Engineer: What surface does the binder cover on this target, the probable glucosamine 6-phosphate N-acetyltransferase of Acanthamoeba polyphaga mimivirus? The binder is a 93-residue minibinder.

The target sequence is: MQISINELNFDDDSYQYMELLKQLTYIDPSIITNEMFEKQLSIIKNNPFHKIIVAKIDGKIVGSTTVLIEPKFIHNLSSVGHIEDVVVDQNYRLHGIGKLLIVKAIDICRQERCYKIILDCSDKVCGFYCKLGFTPKEKQMALYLNGK

The starting design is: GETIYLPDPIDPAVADAFEARVAEYLRQNPGITQEDVDEAFSGGSPRARAFNAAMDSALREAAAALGKTFTPEEIEIIRDDYLFTTDFRALLR

Analyst: It covers the target's N-terminal strand, the loop from Arg93 to Gly96, the following helix with Leu100 and Lys104, and a loop and helix running from Asp123 to Lys131. All the structures and binding effects we discuss are computed predictions, not laboratory measurements.

Engineer: Each variant builds on the current lead, initially the starting design. How do you rate P9D for binding?

Analyst: Harmful, most likely. The binder's Pro9 sits in the loop after its first strand, resting against the target's Met1 and His95. With aspartate, the model finds no reliable way to dock the binder. Trading a rigid, nonpolar ring for a charge may cost both packing and loop shape. The starting design stays.

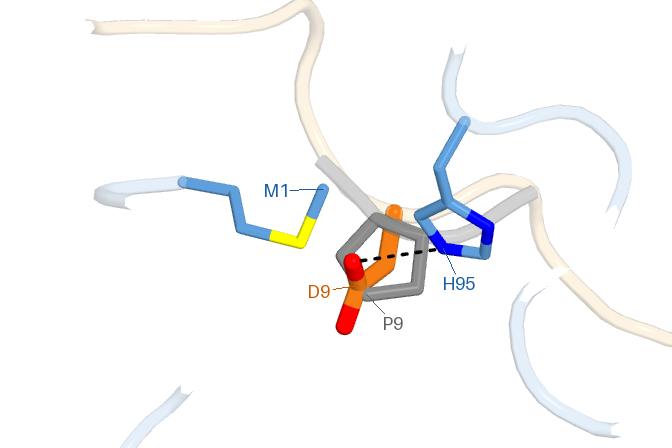
P9D beside the target's Met1 and His95, with the old side chain gray, the new one orange and target residues blue. Only one of the repeated predictions is pictured each time, with dashes for its possible hydrogen bonds; the discussion ignores those that don't recur across predictions.

Engineer: After L6Y, how well does the binder bind?

Analyst: Probably about as well as before, so it is not kept. Leu6, on the binder's first strand, makes a backbone hydrogen bond with the target's Met1 and touches Met1, Ile3 and Leu100. Tyrosine loses that bond and lies against Ile3 and His95. The new packing may offset the loss, or this position may matter little.

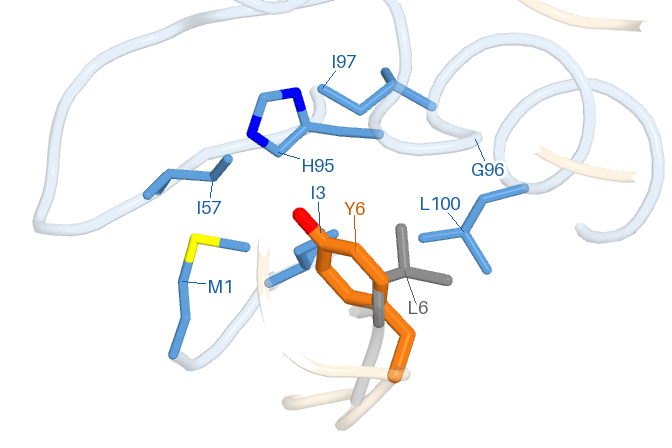
L6Y with the target's Met1, Ile3, His95 and Leu100.

Engineer: Up, down or flat: binding after F41E?

Analyst: Down, by prediction. The binder's Phe41, in a loop, lies against Gly127, Phe128 and Lys131 on a target helix. With glutamate, no convincing complex emerges. A salt bridge to Lys131 might seem possible, but the patch appears to need a broad nonpolar face more. Phe41 stays.

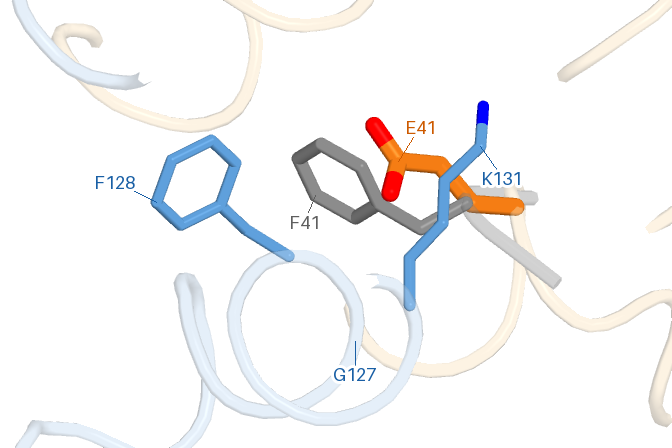
F41E with the target's Gly127, Phe128 and Lys131.

Engineer: What does G1Y do to complex formation?

Analyst: It is predicted to leave it essentially unaffected. Gly1, at the binder's tip, only grazes the target's Ile5 and Asn6, while tyrosine settles against Asn6. Elsewhere, the binder's Ile10 and Asp38 gain hydrogen bonds with the target's His95 and Lys124, and its Phe84 reaches Gly98. These additions bring no clear benefit, and the current lead stands.

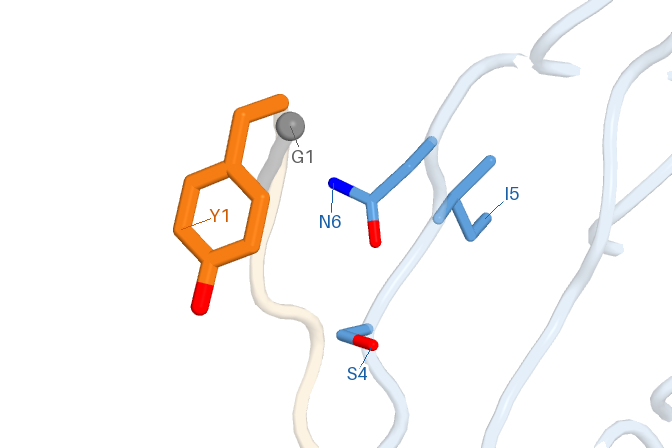
G1Y near the target's Ser4, Ile5 and Asn6.

Engineer: Does L6P leave binding better or worse than in the current lead?

Analyst: Neither; predicted binding is about equal. Proline has no amide hydrogen to donate, and the binder's position 6 loses its backbone bond and all lasting contact with the target. The binder's Glu2 and Thr3 also lose contacts, while its Tyr5 now meets the target's Leu100. The strand seems able to rearrange and manage without leucine, but the replacement is not adopted.

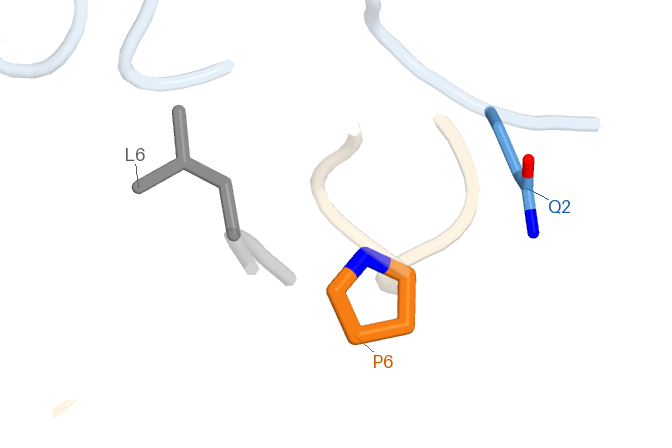
L6P near the target's Gln2, with the old binder laid onto the new pose.

Engineer: How would you rate I4V?

Analyst: Beneficial, most likely. Ile4, on the binder's strand, pairs its backbone with the target's Ile3 and touches Ile5 and Leu100. Valine keeps the pairing and the Leu100 contact but loses Ile5. Both residues are beta-branched and suit strands, and the contacts do not explain why the smaller one does better. This variant becomes the current lead.

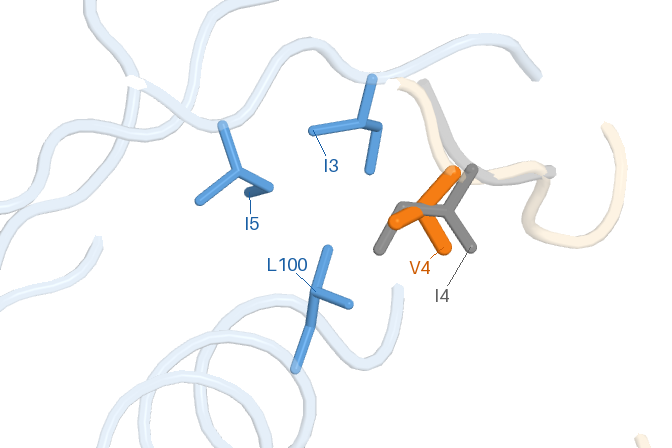
I4V with the target's Ile3, Ile5 and Leu100.

Engineer: How well does it bind after P7V?

Analyst: Probably better than before, and we carry it forward. The binder's Pro7 only brushes the target's Met1. Valine forms a backbone hydrogen bond with Met1 and nestles against Met1 and Ile3, plausibly because it supplies the amide hydrogen proline lacks and favors an extended backbone.

The strand pairing also appears to slide by a residue. The binder's Glu2 leaves the target's Ile5 and Lys104 for Ser4 and Asn6, and its Gly1 now hydrogen-bonds to Lys104.

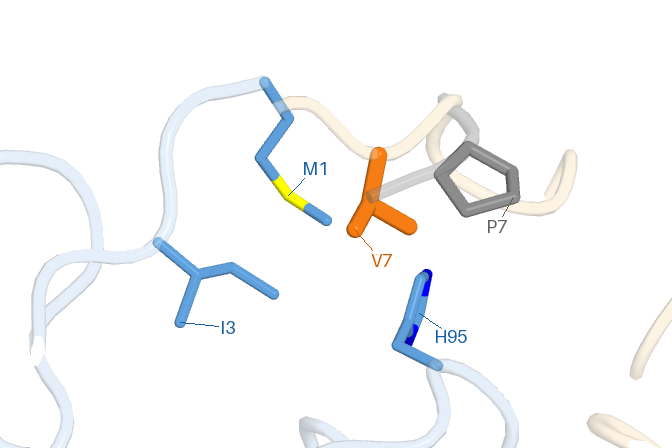
P7V with the target's Met1, Ile3 and His95.

Engineer: Is binding up, down or flat with D81S?

Analyst: Sharply down, in the prediction. Asp81, on the binder's fourth helix, hydrogen-bonds to the backbone of the target's Leu94 and fits against Leu94 and Gly96. Serine touches Arg93 and Leu94 but loses the bond. The binder's Ile10 and Phe18 also let go of this loop, and new contacts elsewhere do not compensate. A carboxylate suits exposed backbone amides, and serine is probably too short to stand in for it. Asp81 stays.

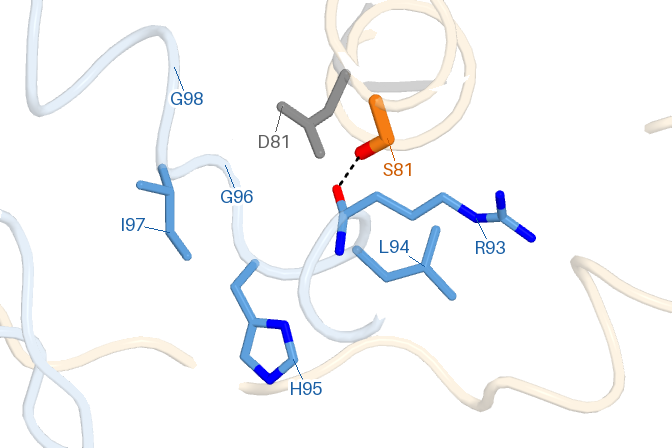
D81S beside the target's Arg93 through Gly98.

Engineer: What do you expect from V7L for complex formation?

Analyst: Complex formation is predicted to be disfavored. Leucine keeps the backbone bond to the target's Met1, but its side chain meets His95 instead of Met1 and Ile3. The binder's Glu2 returns to Ile5 and Lys104, suggesting that the strand slips back. A backbone bond alone seems insufficient here, with valine's compact, branched shape also counting. We keep Val7.

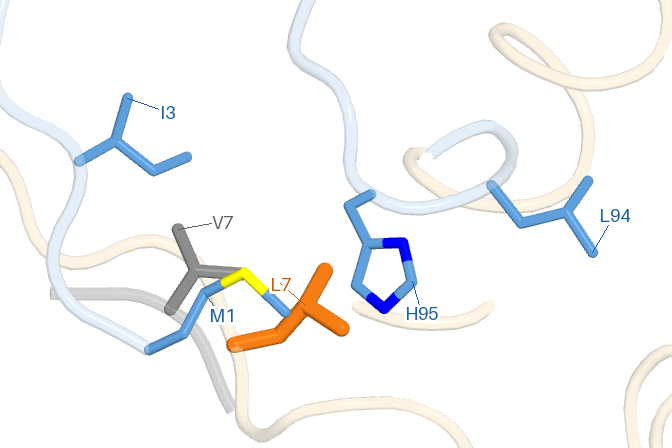
V7L with the target's Met1, Ile3, Leu94 and His95.

Engineer: Is F18Y better or worse than the current lead?

Analyst: Better, according to the model, so it becomes the current lead. Position 18, on the binder's first helix, leans on the target's Leu94 with either ring. The added hydroxyl has no evident target partner, though the backbone of the binder's Phe41 gains a hydrogen bond to Lys131. The benefit may be indirect; the local contacts do not account for it.

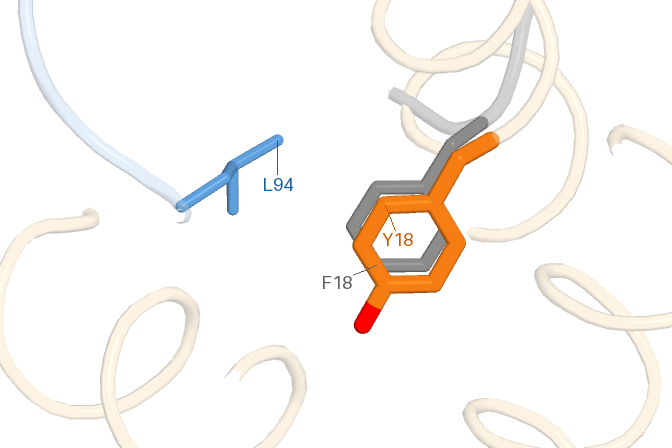
F18Y next to the target's Leu94.

Engineer: How do you rate V7P?

Analyst: Very harmful, most likely. The binder's Val7 pairs with the target's Met1 and touches Ile3, and restoring proline leaves no trustworthy pose. Losing the amide hydrogen is a plausible cause. Earlier designs do dock with Pro7, however, so the size of the drop is not fully explained. Valine stays.

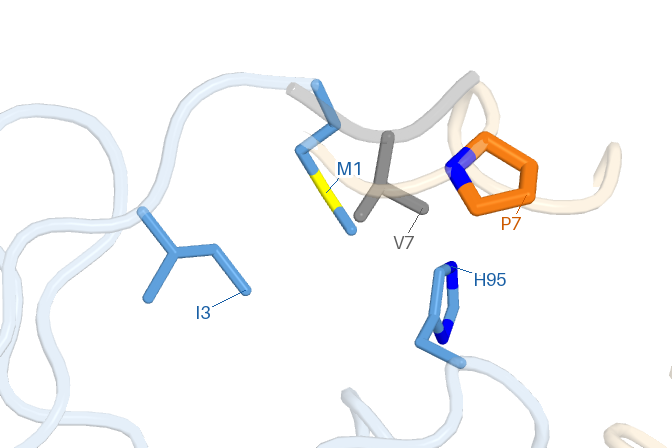
V7P with the target's Met1, Ile3 and His95.

Engineer: After F84S, how well does it bind?

Analyst: Probably far less well than before. Phe84, on the binder's fourth helix, sits among the target's Val86, Val125, Phe128 and Tyr129, and its backbone hydrogen-bonds to Lys124. With serine, the model cannot place the binder with confidence. A small polar side chain would leave this hydrophobic pocket unfilled, which suggests the ring is an anchor. It stays.

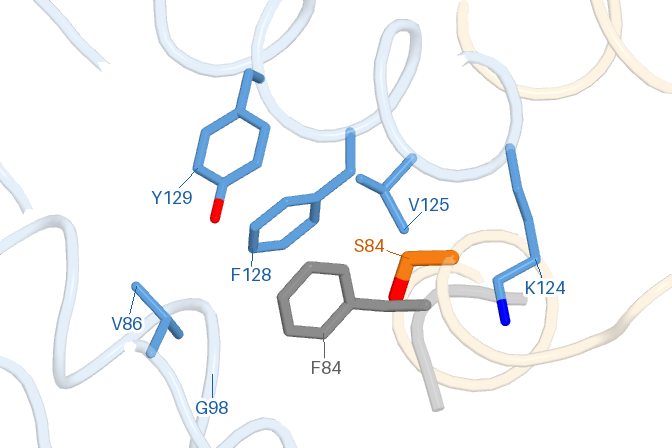
F84S with the target's Val86, Val125, Phe128 and Tyr129.

Engineer: Up, down or flat for L6N/R89E?

Analyst: Up, by prediction, and both replacements are carried forward. The binder's Leu6 by now touches only the target's Gln2, and asparagine just skims Met1 and Gln2. On the binder's fifth helix, Arg89 has no lasting partner, whereas glutamate forms a salt bridge with the target's Lys124. That lysine also gains contact with the binder's Gln34 and loses its bonds to the backbone of Phe84 and Thr86. Charge complementarity is a reasonable explanation, but neither replacement is tested alone.

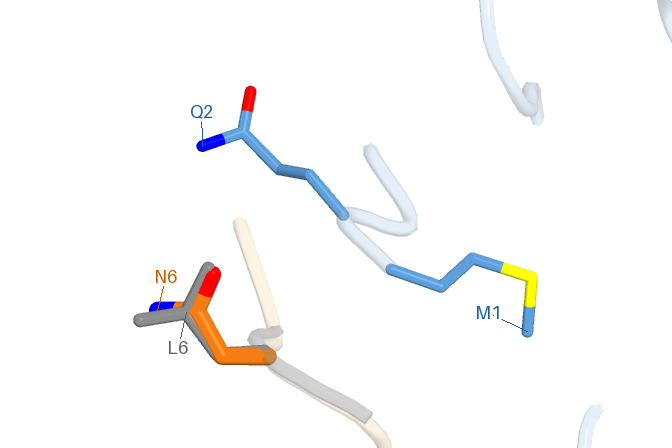
L6N near the target's Met1 and Gln2.

Engineer: What effect does Y5Q have on complex formation?

Analyst: It is predicted to be strongly disfavored. Tyr5, on the binder's strand, now pairs with the backbone of the target's Ile3 and covers Ile5 and Leu100. Glutamine keeps the pairing but loses both side-chain contacts. Strand hydrogen bonds apparently need support from packing over this nonpolar patch, so Tyr5 stays.

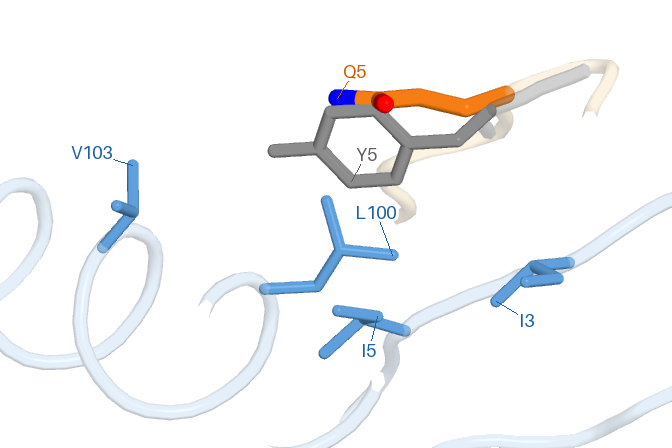
Y5Q with the target's Ile3, Ile5, Leu100 and Val103.

Engineer: Does D8E leave binding better or worse?

Analyst: Neither; the two look about equal in the model. In this binder loop, aspartate and glutamate alike make only glancing contact with the target's His95. The charge is unchanged and the extra length finds no partner, so the current lead stands.

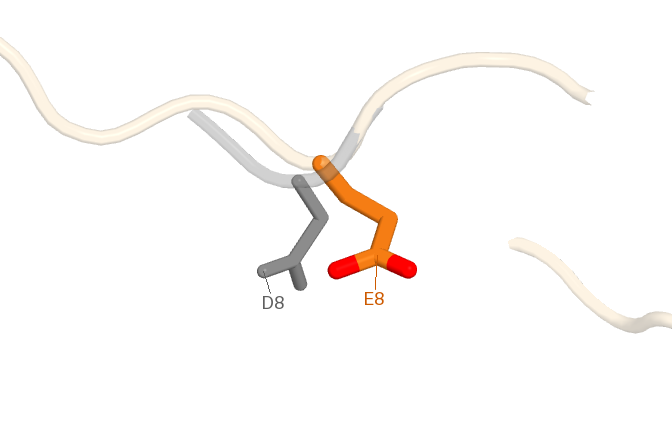
D8E, with no target residue close enough to be drawn.

Engineer: How would you rate F41V/E89Q?

Analyst: Very harmful, most likely, and it is not kept. At the binder's position 41, valine still touches the target's Gly127 and Lys131 but misses Phe128. Glutamine at 89 loses the salt bridge to Lys124. The binder's Gln34 also leaves Lys124, while its Asp38 bonds to that residue's backbone but comes near the like-charged Asp123. Lost aromatic packing and lost charge pairing could both contribute, and their shares cannot be separated.

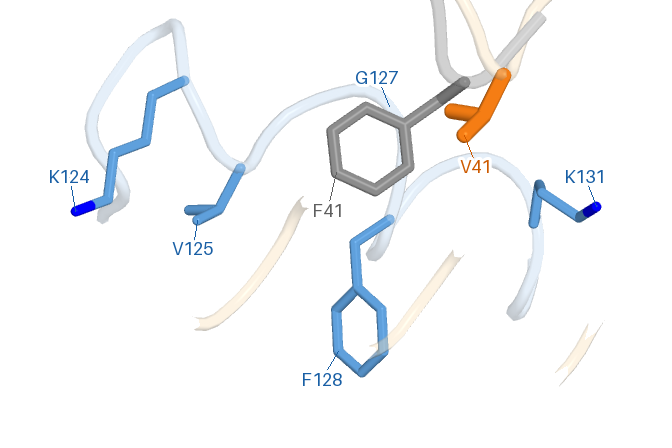
F41V with the target's Gly127, Phe128 and Lys131.

Engineer: Which design comes out best overall?

Analyst: The one carrying I4V/L6N/P7V/F18Y/R89E. It is predicted to bind far better than the starting design, with a confidently modelled interface.

Its sequence is: GETVYNVDPIDPAVADAYEARVAEYLRQNPGITQEDVDEAFSGGSPRARAFNAAMDSALREAAAALGKTFTPEEIEIIRDDYLFTTDFEALLR

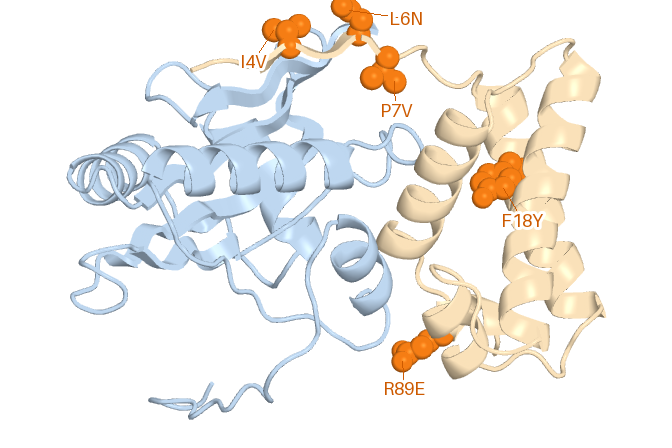
The final complex, with the target pale blue, the binder pale orange and side chains that differ from the start as orange spheres.

Engineer: What does this target want from a binder?

Analyst: The predictions favor a strand paired along the target's N-terminus, with the binder's Thr3, Tyr5 and Val7 opposite Ile5, Ile3 and Met1. They prefer an aromatic ring at binder position 5 and compact valines at 4 and 7, followed by proline at 9. Positions 1, 6 and 8 look more forgiving.

They also favor the binder's Phe84 in the hydrophobic pocket and Phe41 against the target's Phe128. At the target's Leu94, they favor Asp81 bonding to the backbone and Tyr18 alongside. Acidic binder residues meet the target's basic ones, Glu19 with Arg93, Glu76 and Asp80 with Lys131, and Glu89 with Lys124, although none is tested alone.

In these models, the things to avoid are proline or leucine at binder position 7, a negative charge at 9 or 41, shortening Asp81 to serine, and trading the rings at 5 or 84 for smaller polar side chains.